Nanobody design against a Sphingomonas Secretin/TonB short N-terminal domain

The target is a Secretin/TonB short N-terminal domain-containing protein from Sphingomonas sp. Leaf231, and the sequence used may be just one domain of it. Its site combines helical surface, a strand and adjoining loops. The binder is a 118-residue nanobody whose variable loops are CDR1, CDR2 and CDR3.

Target sequence: MLHSAIWPIIAATWLMGAAPLSSRDAAAQIWQFDIPQQGAAGGIAAFSRQAMTVQLLAARDAVQGRRTNRLHGGYSVEAGLTKLLRGSGLRWLRTGPTTYSVVSVDKDHRQ

Starting nanobody: QVQLVESGGGLVQAGGSLRLSCAASGSISSILKMGWYRQAPGKERELVAAIRTGDDDTYYADSVKGRFTISRDNAKNTVYLQMNSLKPEDTAVYYCAAFEGFPFGTYWGQGTQVTVSS

In silico complex, binder last:
């Protein structure tokens, strides 16, 4: 079970007060990104190249005609994907331990 | 279409070394990164090491840092995993993987067994 499922999480500031939280369990892998705003196929590919531990999947028809945001700086995979895809008409789903799918935001039942 | 052919697995005593090879062929110009994964019986497949095409930057799982080295030979389109100081816990089927950019294909080798006896 992933510790990221603990939502909402009490801020780690209580660690100074004898928290049992291990530093290893509190950390998510942070990747450095430098991705310009561009067509979504290119932006998603750049993300995949820079976050080496993840597999990104996206269907051609989901990404065609869409654009992704500039992403610069250090982010966890999920935070980075959220920022990359904001306002693009795309969203992410975690589909495996290291696998994410990028899908269209579709208000039809098939979303 | 990308094909991956693995070699170099086998039986080795603890403390020993093995070198795995993964030769890539086909339409390889779109490959963003390659990696080695392993799967022990009853466990999920896990990433061991990865290498990014272009700049050859690398990643290692904590369990193998300092013992395993991933490298690439651009001329032969081959990725290697040098495994030193092997432990029984390293026993698994090792898989080579390659990951494309758009349309985001993923390719896997057939796997090669590594068995480390105590």
């Amino acid at each position: 079970m992933l510790h990221s499922a603990i939502w909402p999480i009490i801020a780690a500031t209580w660690l100074m007060g004898a928290a049992p939280l291990s530093s290893r369990d509190a950390a998510a892998q942070i990747w450095q990104f430098d991705i310009p705003q561009q067509g979504a196929a290119g932006g998603i590919a750049a993300f995949s190249r820079q976050a080496m531990t993840v597999q990104l999947l996206a269907a051609r028809d989901a990404v065609q005609g869409r654009r992704t945001n500039r992403l610069h700086g250090g982010y966890s995979v999920e935070a980075g994907l959220t920022k990359l895809l904001r306002g693009s008409g795309l969203r992410w789903l975690r589909t495996g331990p290291t696998t994410y799918s990028v899908v269209s935001v579709d208000k039809d039942h098939r979303q | 279409q990308v094909q991956l052919v693995e070699s170099g697995g086998g039986l080795v005593q603890a403390g020993g070394s093995l070198r795995l090879s993964c030769a890539a062929s086909g339409s390889i110009s779109s490959i963003l990164k390659m990696g080695w994964y392993r799967q022990a019986p009853g466990k999920e497949r896990e990433l061991v090491a990865a290498i990014r095409t272009g700049d050859d930057d690398t990643y290692y799982a904590d369990s193998v840092k300092g013992r395993f080295t991933i490298s690439r030979d651009n001329a032969k389109n081959t990725v290697y995993l040098q495994m030193n100081s092997l432990k029984p816990e390293d026993t698994a089927v090792y898989y080579c993987a390659a990951f494309e950019g758009f349309p985001f294909g993923t390719y896997w080798g057939q796997g090669t067994q590594v068995t480390v006896s105590s």

All structures and outcomes here are predictions from a model, with no experimental testing. Numbering runs sequentially along each chain, not by an antibody scheme. Swaps are always in the binder, and target residues are marked as such. Each round is compared with the current lead, initially the starting nanobody.

Q: What does G54D in CDR2 do?

A: Predicted binding is unchanged. Glycine has no lasting contact with the target, while aspartate forms a salt bridge with target R49. The charges match, but the cost of taking them out of water may cancel the gain. G54 stays.

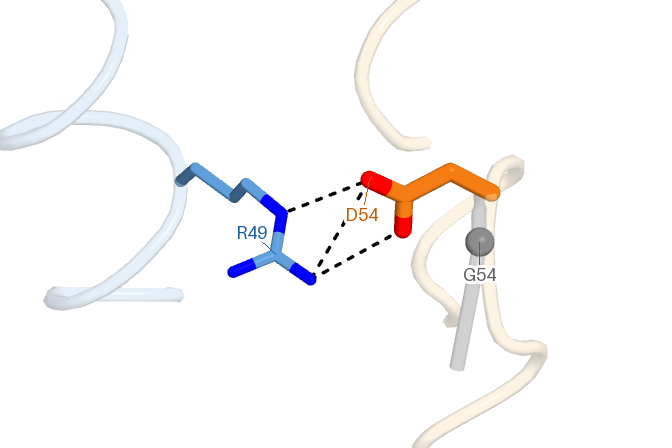
G54D beside target R49, with the old side chain in gray, the new one in orange and target residues in blue. Only one of the repeated predictions is pictured each time, with dashes for its possible hydrogen bonds; only those that persist from model to model count as bonds in the text.

Q: How does M34V in CDR1 fare?

A: It makes no appreciable difference to predicted binding. Neither methionine nor the smaller valine steadily contacts the target, so the interface probably feels little of the change. M34 is retained.

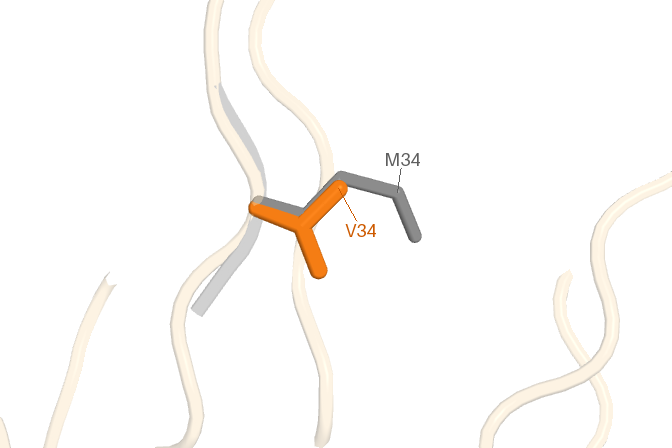
M34V, with the old binder overlaid on the new pose and no target residue near enough to draw.

Q: What follows from reversing a CDR2 charge with D57K?

A: Predicted binding is improved. Aspartate only grazes target M52, whereas lysine rests against it. Lysine's long hydrocarbon stem plausibly suits the greasy methionine better than a short acidic side chain does. This design becomes the current lead.

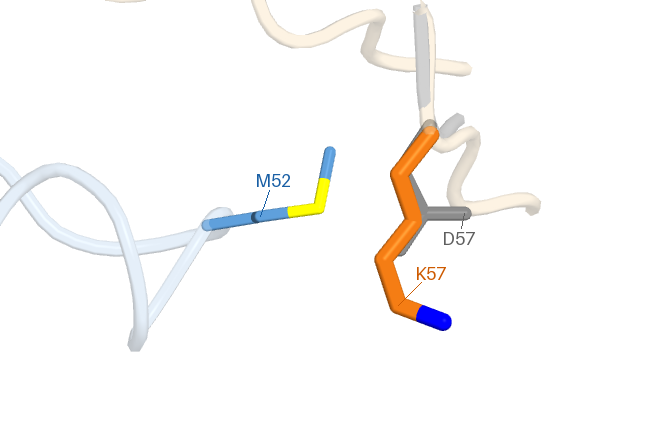
D57K next to target M52.

Q: What happens with G54R+E100D, in CDR2 and CDR3?

A: The variant is predicted to bind much worse. Where glycine brushes target R49, arginine presses a second positive charge against it. Binder T53 loses its backbone hydrogen bond to that residue and binder D55 its salt bridge, although binder F104 gains a backbone bond with target A58. Position 100 makes no steady contact either way. Disruption around target R49 is a likely cause, but the swaps are not separated, and both are dropped.

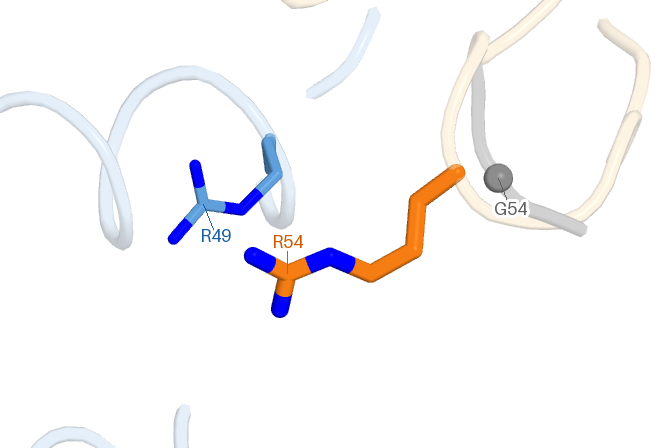
G54R near target R49, with the old binder overlaid on the new pose.

Q: What is the effect of adding a hydroxyl in CDR3 with F104Y?

A: Predicted binding is sharply reduced. Phenylalanine sits against target I44, A45 and A58, but with tyrosine the model finds no reliable bound arrangement. This nonpolar patch may lack room or a partner for the hydroxyl. F104 remains.

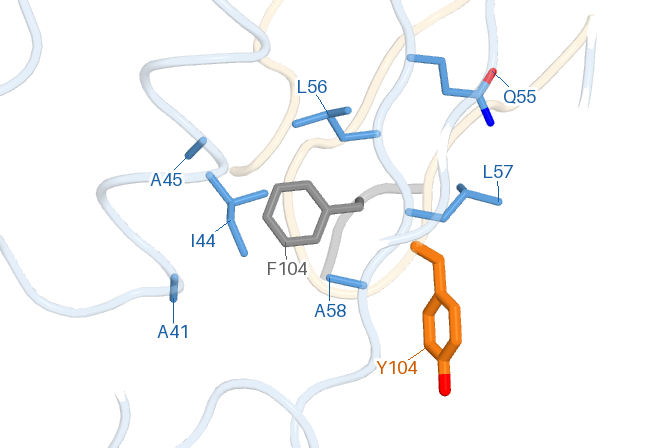
F104Y with target A41, I44, A45 and Q55 through A58.

Q: How does L32I+P103N, in CDR1 and CDR3, compare?

A: It is predicted to bind far worse. Leucine contacts target A45, while isoleucine lies against target S48 and R49 instead, and binder F104 also loses target A45. Position 103 only skims target A58 and R60 with either side chain. Altered packing or a CDR3 loosened by losing proline could be responsible. Neither swap is kept.

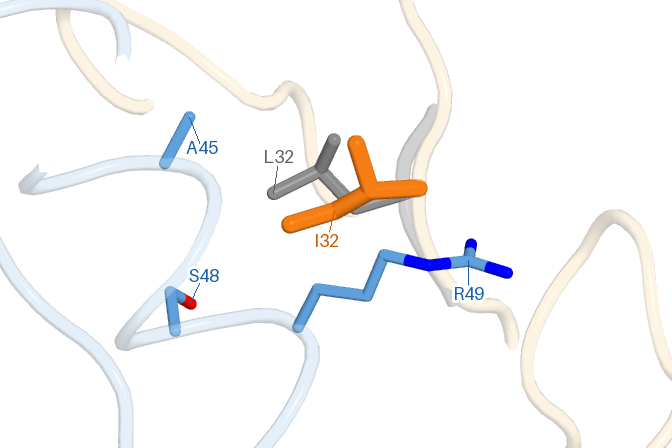
L32I beside target A45, S48 and R49.

Q: What does G54D do now that K57 is present?

A: Again, predicted binding is essentially unchanged. Aspartate turns glycine's faint contact with target R49 into packing and a salt bridge, but binder T53 loses its backbone hydrogen bond to the same arginine. One interaction seems to be traded for another, and the current lead stands.

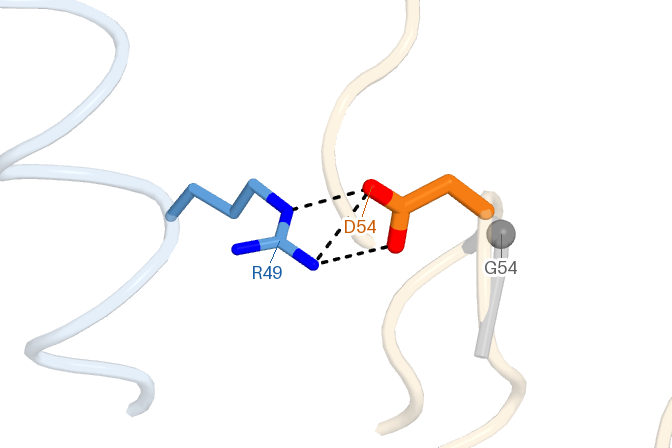
G54D with target R49 in the K57 background.

Q: What comes of R52H+Y59R, both in CDR2?

A: The result is a large reduction in predicted binding. In the current lead, R52 hydrogen-bonds to the backbone of target R49 and lies along target R49 and M52, while Y59 covers target W31 and T53. The variant cannot be placed with confidence. Histidine's shorter reach, the loss of tyrosine's ring, or both may matter, and the pair is discarded.

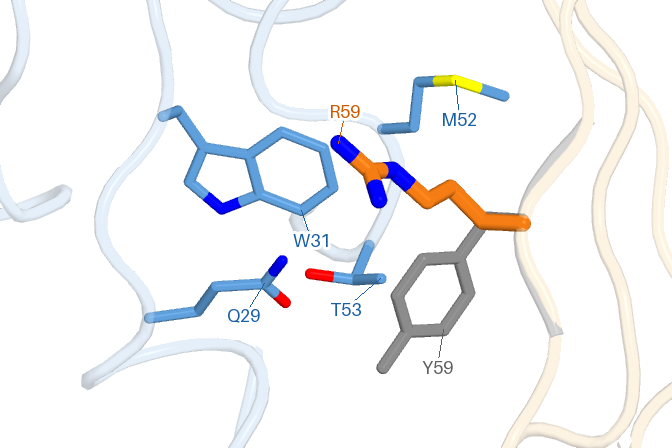
Y59R with target Q29, W31, M52 and T53, the variant overlaid on the earlier design's pose.

Q: How does F99I in CDR3 turn out?

A: The nanobody is predicted to bind better. Phenylalanine leans on target Q55, whereas isoleucine only lightly meets target S48 and Q55. These contacts do not explain the gain, though a smaller side chain might ease crowding. The swap joins the current lead.

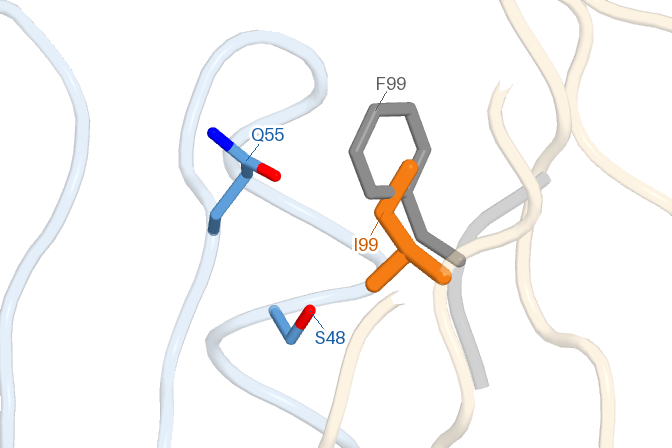
F99I near target S48 and Q55.

Q: What about F104Q in CDR3?

A: Predicted binding is greatly reduced. Phenylalanine nestles among target A41, I44, A45, L57 and A58, while glutamine manages just a glancing contact with target L56. Together with the tyrosine result, this suggests a patch that favors a wholly nonpolar side chain. F104 stays.

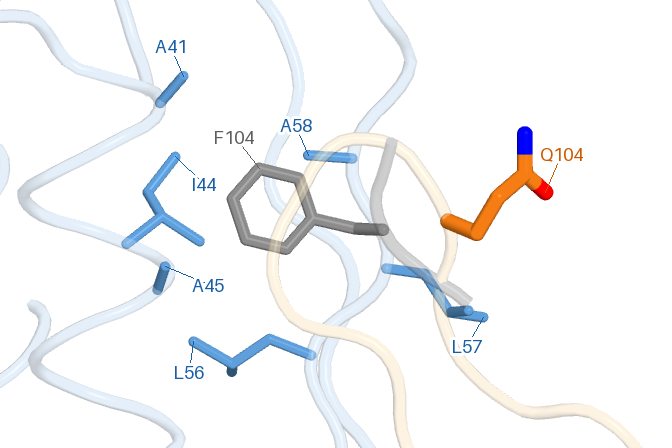
F104Q with target A41, I44, A45, L56, L57 and A58.

Q: What does E100S+F102L do in CDR3?

A: Predicted binding is improved. Position 100 still has no steady contact, and leucine keeps phenylalanine's contacts with target R60 and V63 while giving up target A41. New hydrogen bonds link the backbone of binder L32 to target R49, binder T53 to target R49, and the backbones of binder F104 and target A58. Smaller side chains may let the nanobody settle more snugly, though neither swap can be credited alone. Both enter the current lead.

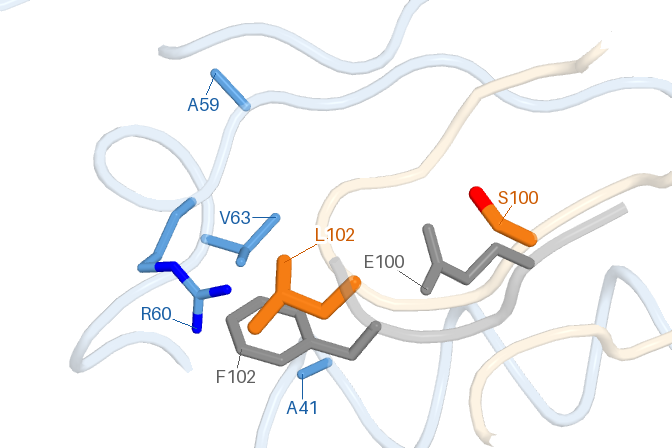
F102L and E100S with target A41, A59, R60 and V63.

Q: What is the effect of L32V in CDR1?

A: This design is predicted to bind worse. Valine still meets target R49 but loses leucine's backbone bond to it and the contact with target A45. Binder L102 shifts from target V63 to A41, binder K57 leaves target M52, and binder F104 loses its backbone bond. Leucine's extra reach appears to help seat the wider interface, and it is retained.

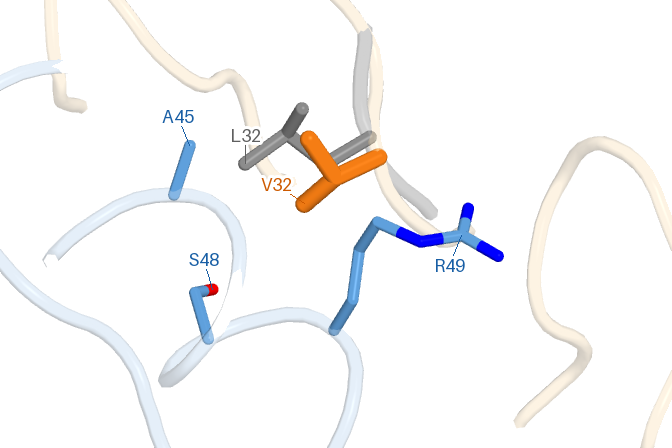
L32V beside target A45, S48 and R49.

Q: How does R52Y in CDR2 fare?

A: Predicted binding is steeply reduced. Arginine lies against target R49 and hydrogen-bonds to its backbone despite their like charges, whereas tyrosine yields no dependable pose. Arginine's long, flexible hydrogen-bond donor may be hard to imitate with a ring, which also fits the earlier histidine variant. R52 remains.

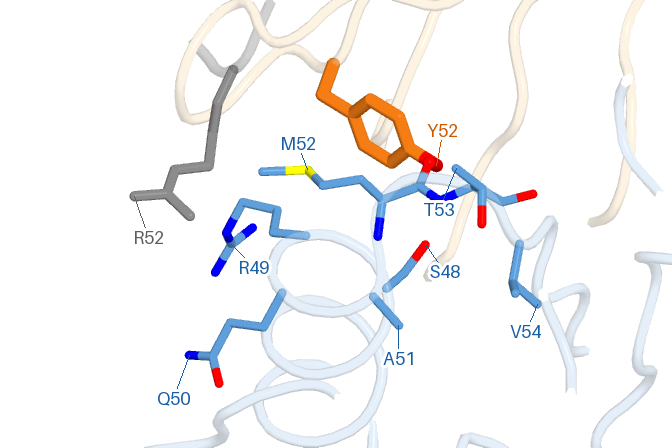
R52Y with target S48 through V54.

Q: What happens with L32Q in CDR1?

A: The variant is predicted to bind much worse. Glutamine keeps contact with target R49 and hydrogen-bonds to target S48 and the backbone of target A45. However, leucine's packing against target A45 and its backbone bond to target R49 vanish. Binder K33 loses a bond to target S48, binder L102 leaves target V63, and binder F104 loses its backbone bond. The new bonds seem a poor exchange for leucine's nonpolar fit, so L32 stays.

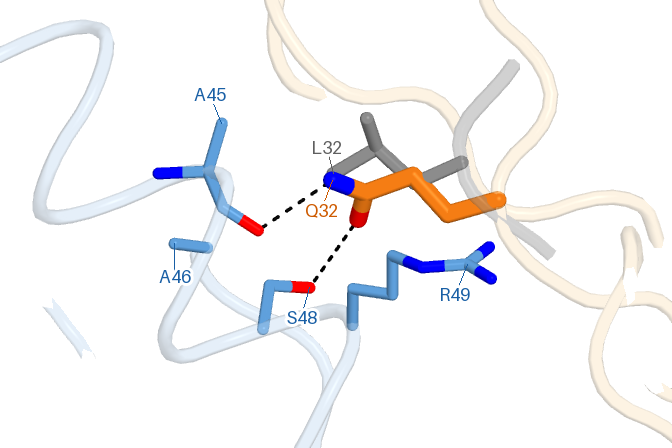
L32Q with target A45, A46, S48 and R49.

Q: What follows from K33R+D55F, in CDR1 and CDR2?

A: Predicted binding is heavily reduced. K33 hydrogen-bonds to the backbone of target S48, A51, M52 and V54 and to the S48 side chain, while D55 only brushes target R49. The variant has no trustworthy pose. Arginine's broad tip may not fit where lysine's compact one does, but D55F could also contribute. Both are dropped.

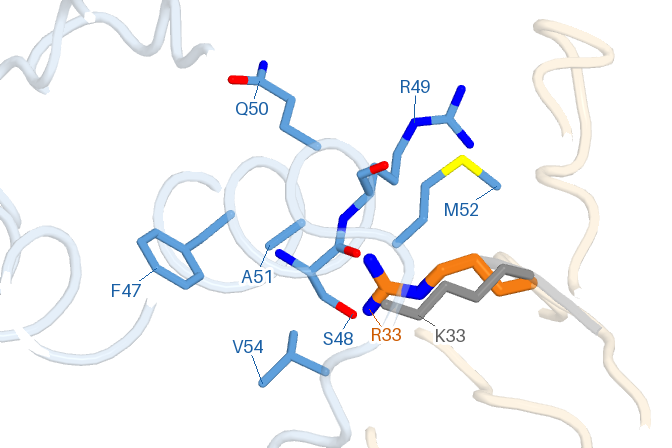
K33R with target F47 through M52 and V54, the variant overlaid on the earlier design's pose.

Q: What does T53D do in CDR2?

A: Predicted binding stays about the same. Aspartate keeps the backbone hydrogen bond to target R49 but not threonine's side-chain bond, and binder L32 loses its backbone bond to that arginine. No salt bridge appears, though a favorable nearby charge may offset the losses. Binder T53 is retained.

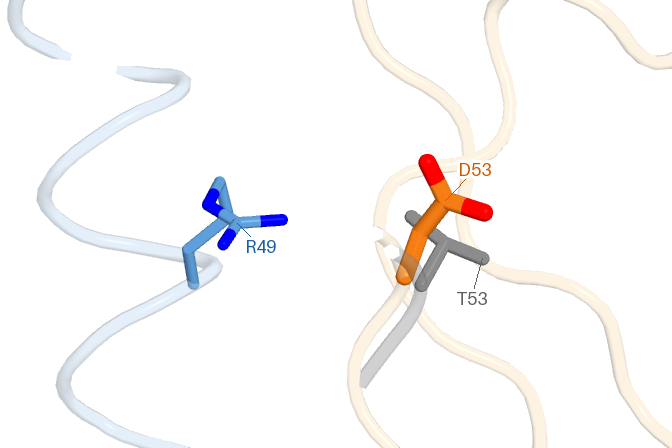
T53D beside target R49.

Q: How does Y59L in CDR2 compare?

A: It is predicted to bind far worse. Leucine meets target W31, M52 and T53 just as tyrosine does, and binder R52 and L102 even gain contacts with target M52 and A41, respectively. The contacts leave the drop unexplained, although a flat aromatic ring may cover this surface better. Y59 stays.

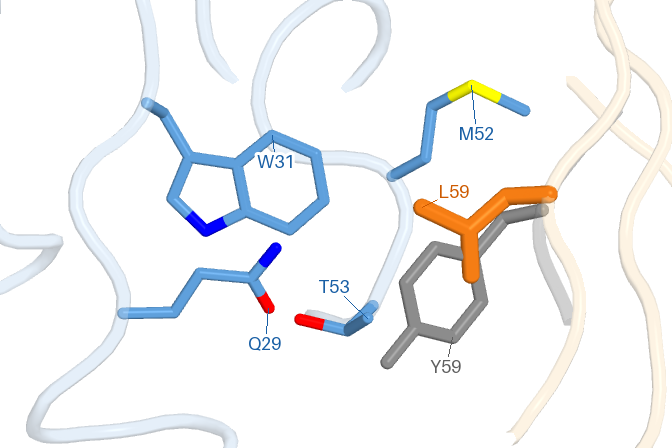
Y59L with target Q29, W31, M52 and T53.

The best design overall carries D57K+F99I+E100S+F102L. It has a confidently modelled interface and is predicted to bind far better than the starting nanobody.

Final nanobody: QVQLVESGGGLVQAGGSLRLSCAASGSISSILKMGWYRQAPGKERELVAAIRTGDDKTYYADSVKGRFTISRDNAKNTVYLQMNSLKPEDTAVYYCAAISGLPFGTYWGQGTQVTVSS

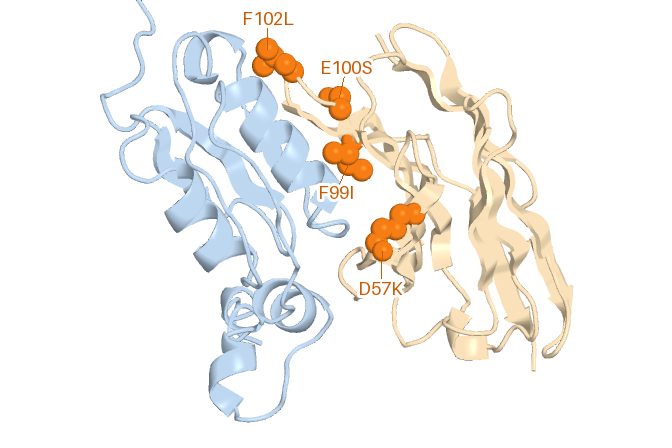
The whole final complex, with the target in pale blue, the binder in pale orange and side chains that differ from the start as orange spheres.

For this target, the predictions favor phenylalanine at binder position 104, filling the nonpolar patch between helix and strand, and leucine at 32, spanning target A45 and R49. They favor keeping K33 and R52 as donors to the target backbone, although K33 is only changed as part of a pair. Around target M52, they favor lysine's long stem at 57 and tyrosine at 59. CDR3 does better with smaller side chains, namely isoleucine at 99 and the combination of serine at 100 with leucine at 102.

The predictions argue against polar groups at 104, shorter or polar side chains at 32, and giving up arginine at 52 or the ring at 59. Arginine at 54 is also suspect, while an acid at 53 or 54 brings no predicted gain despite the nearby target R49.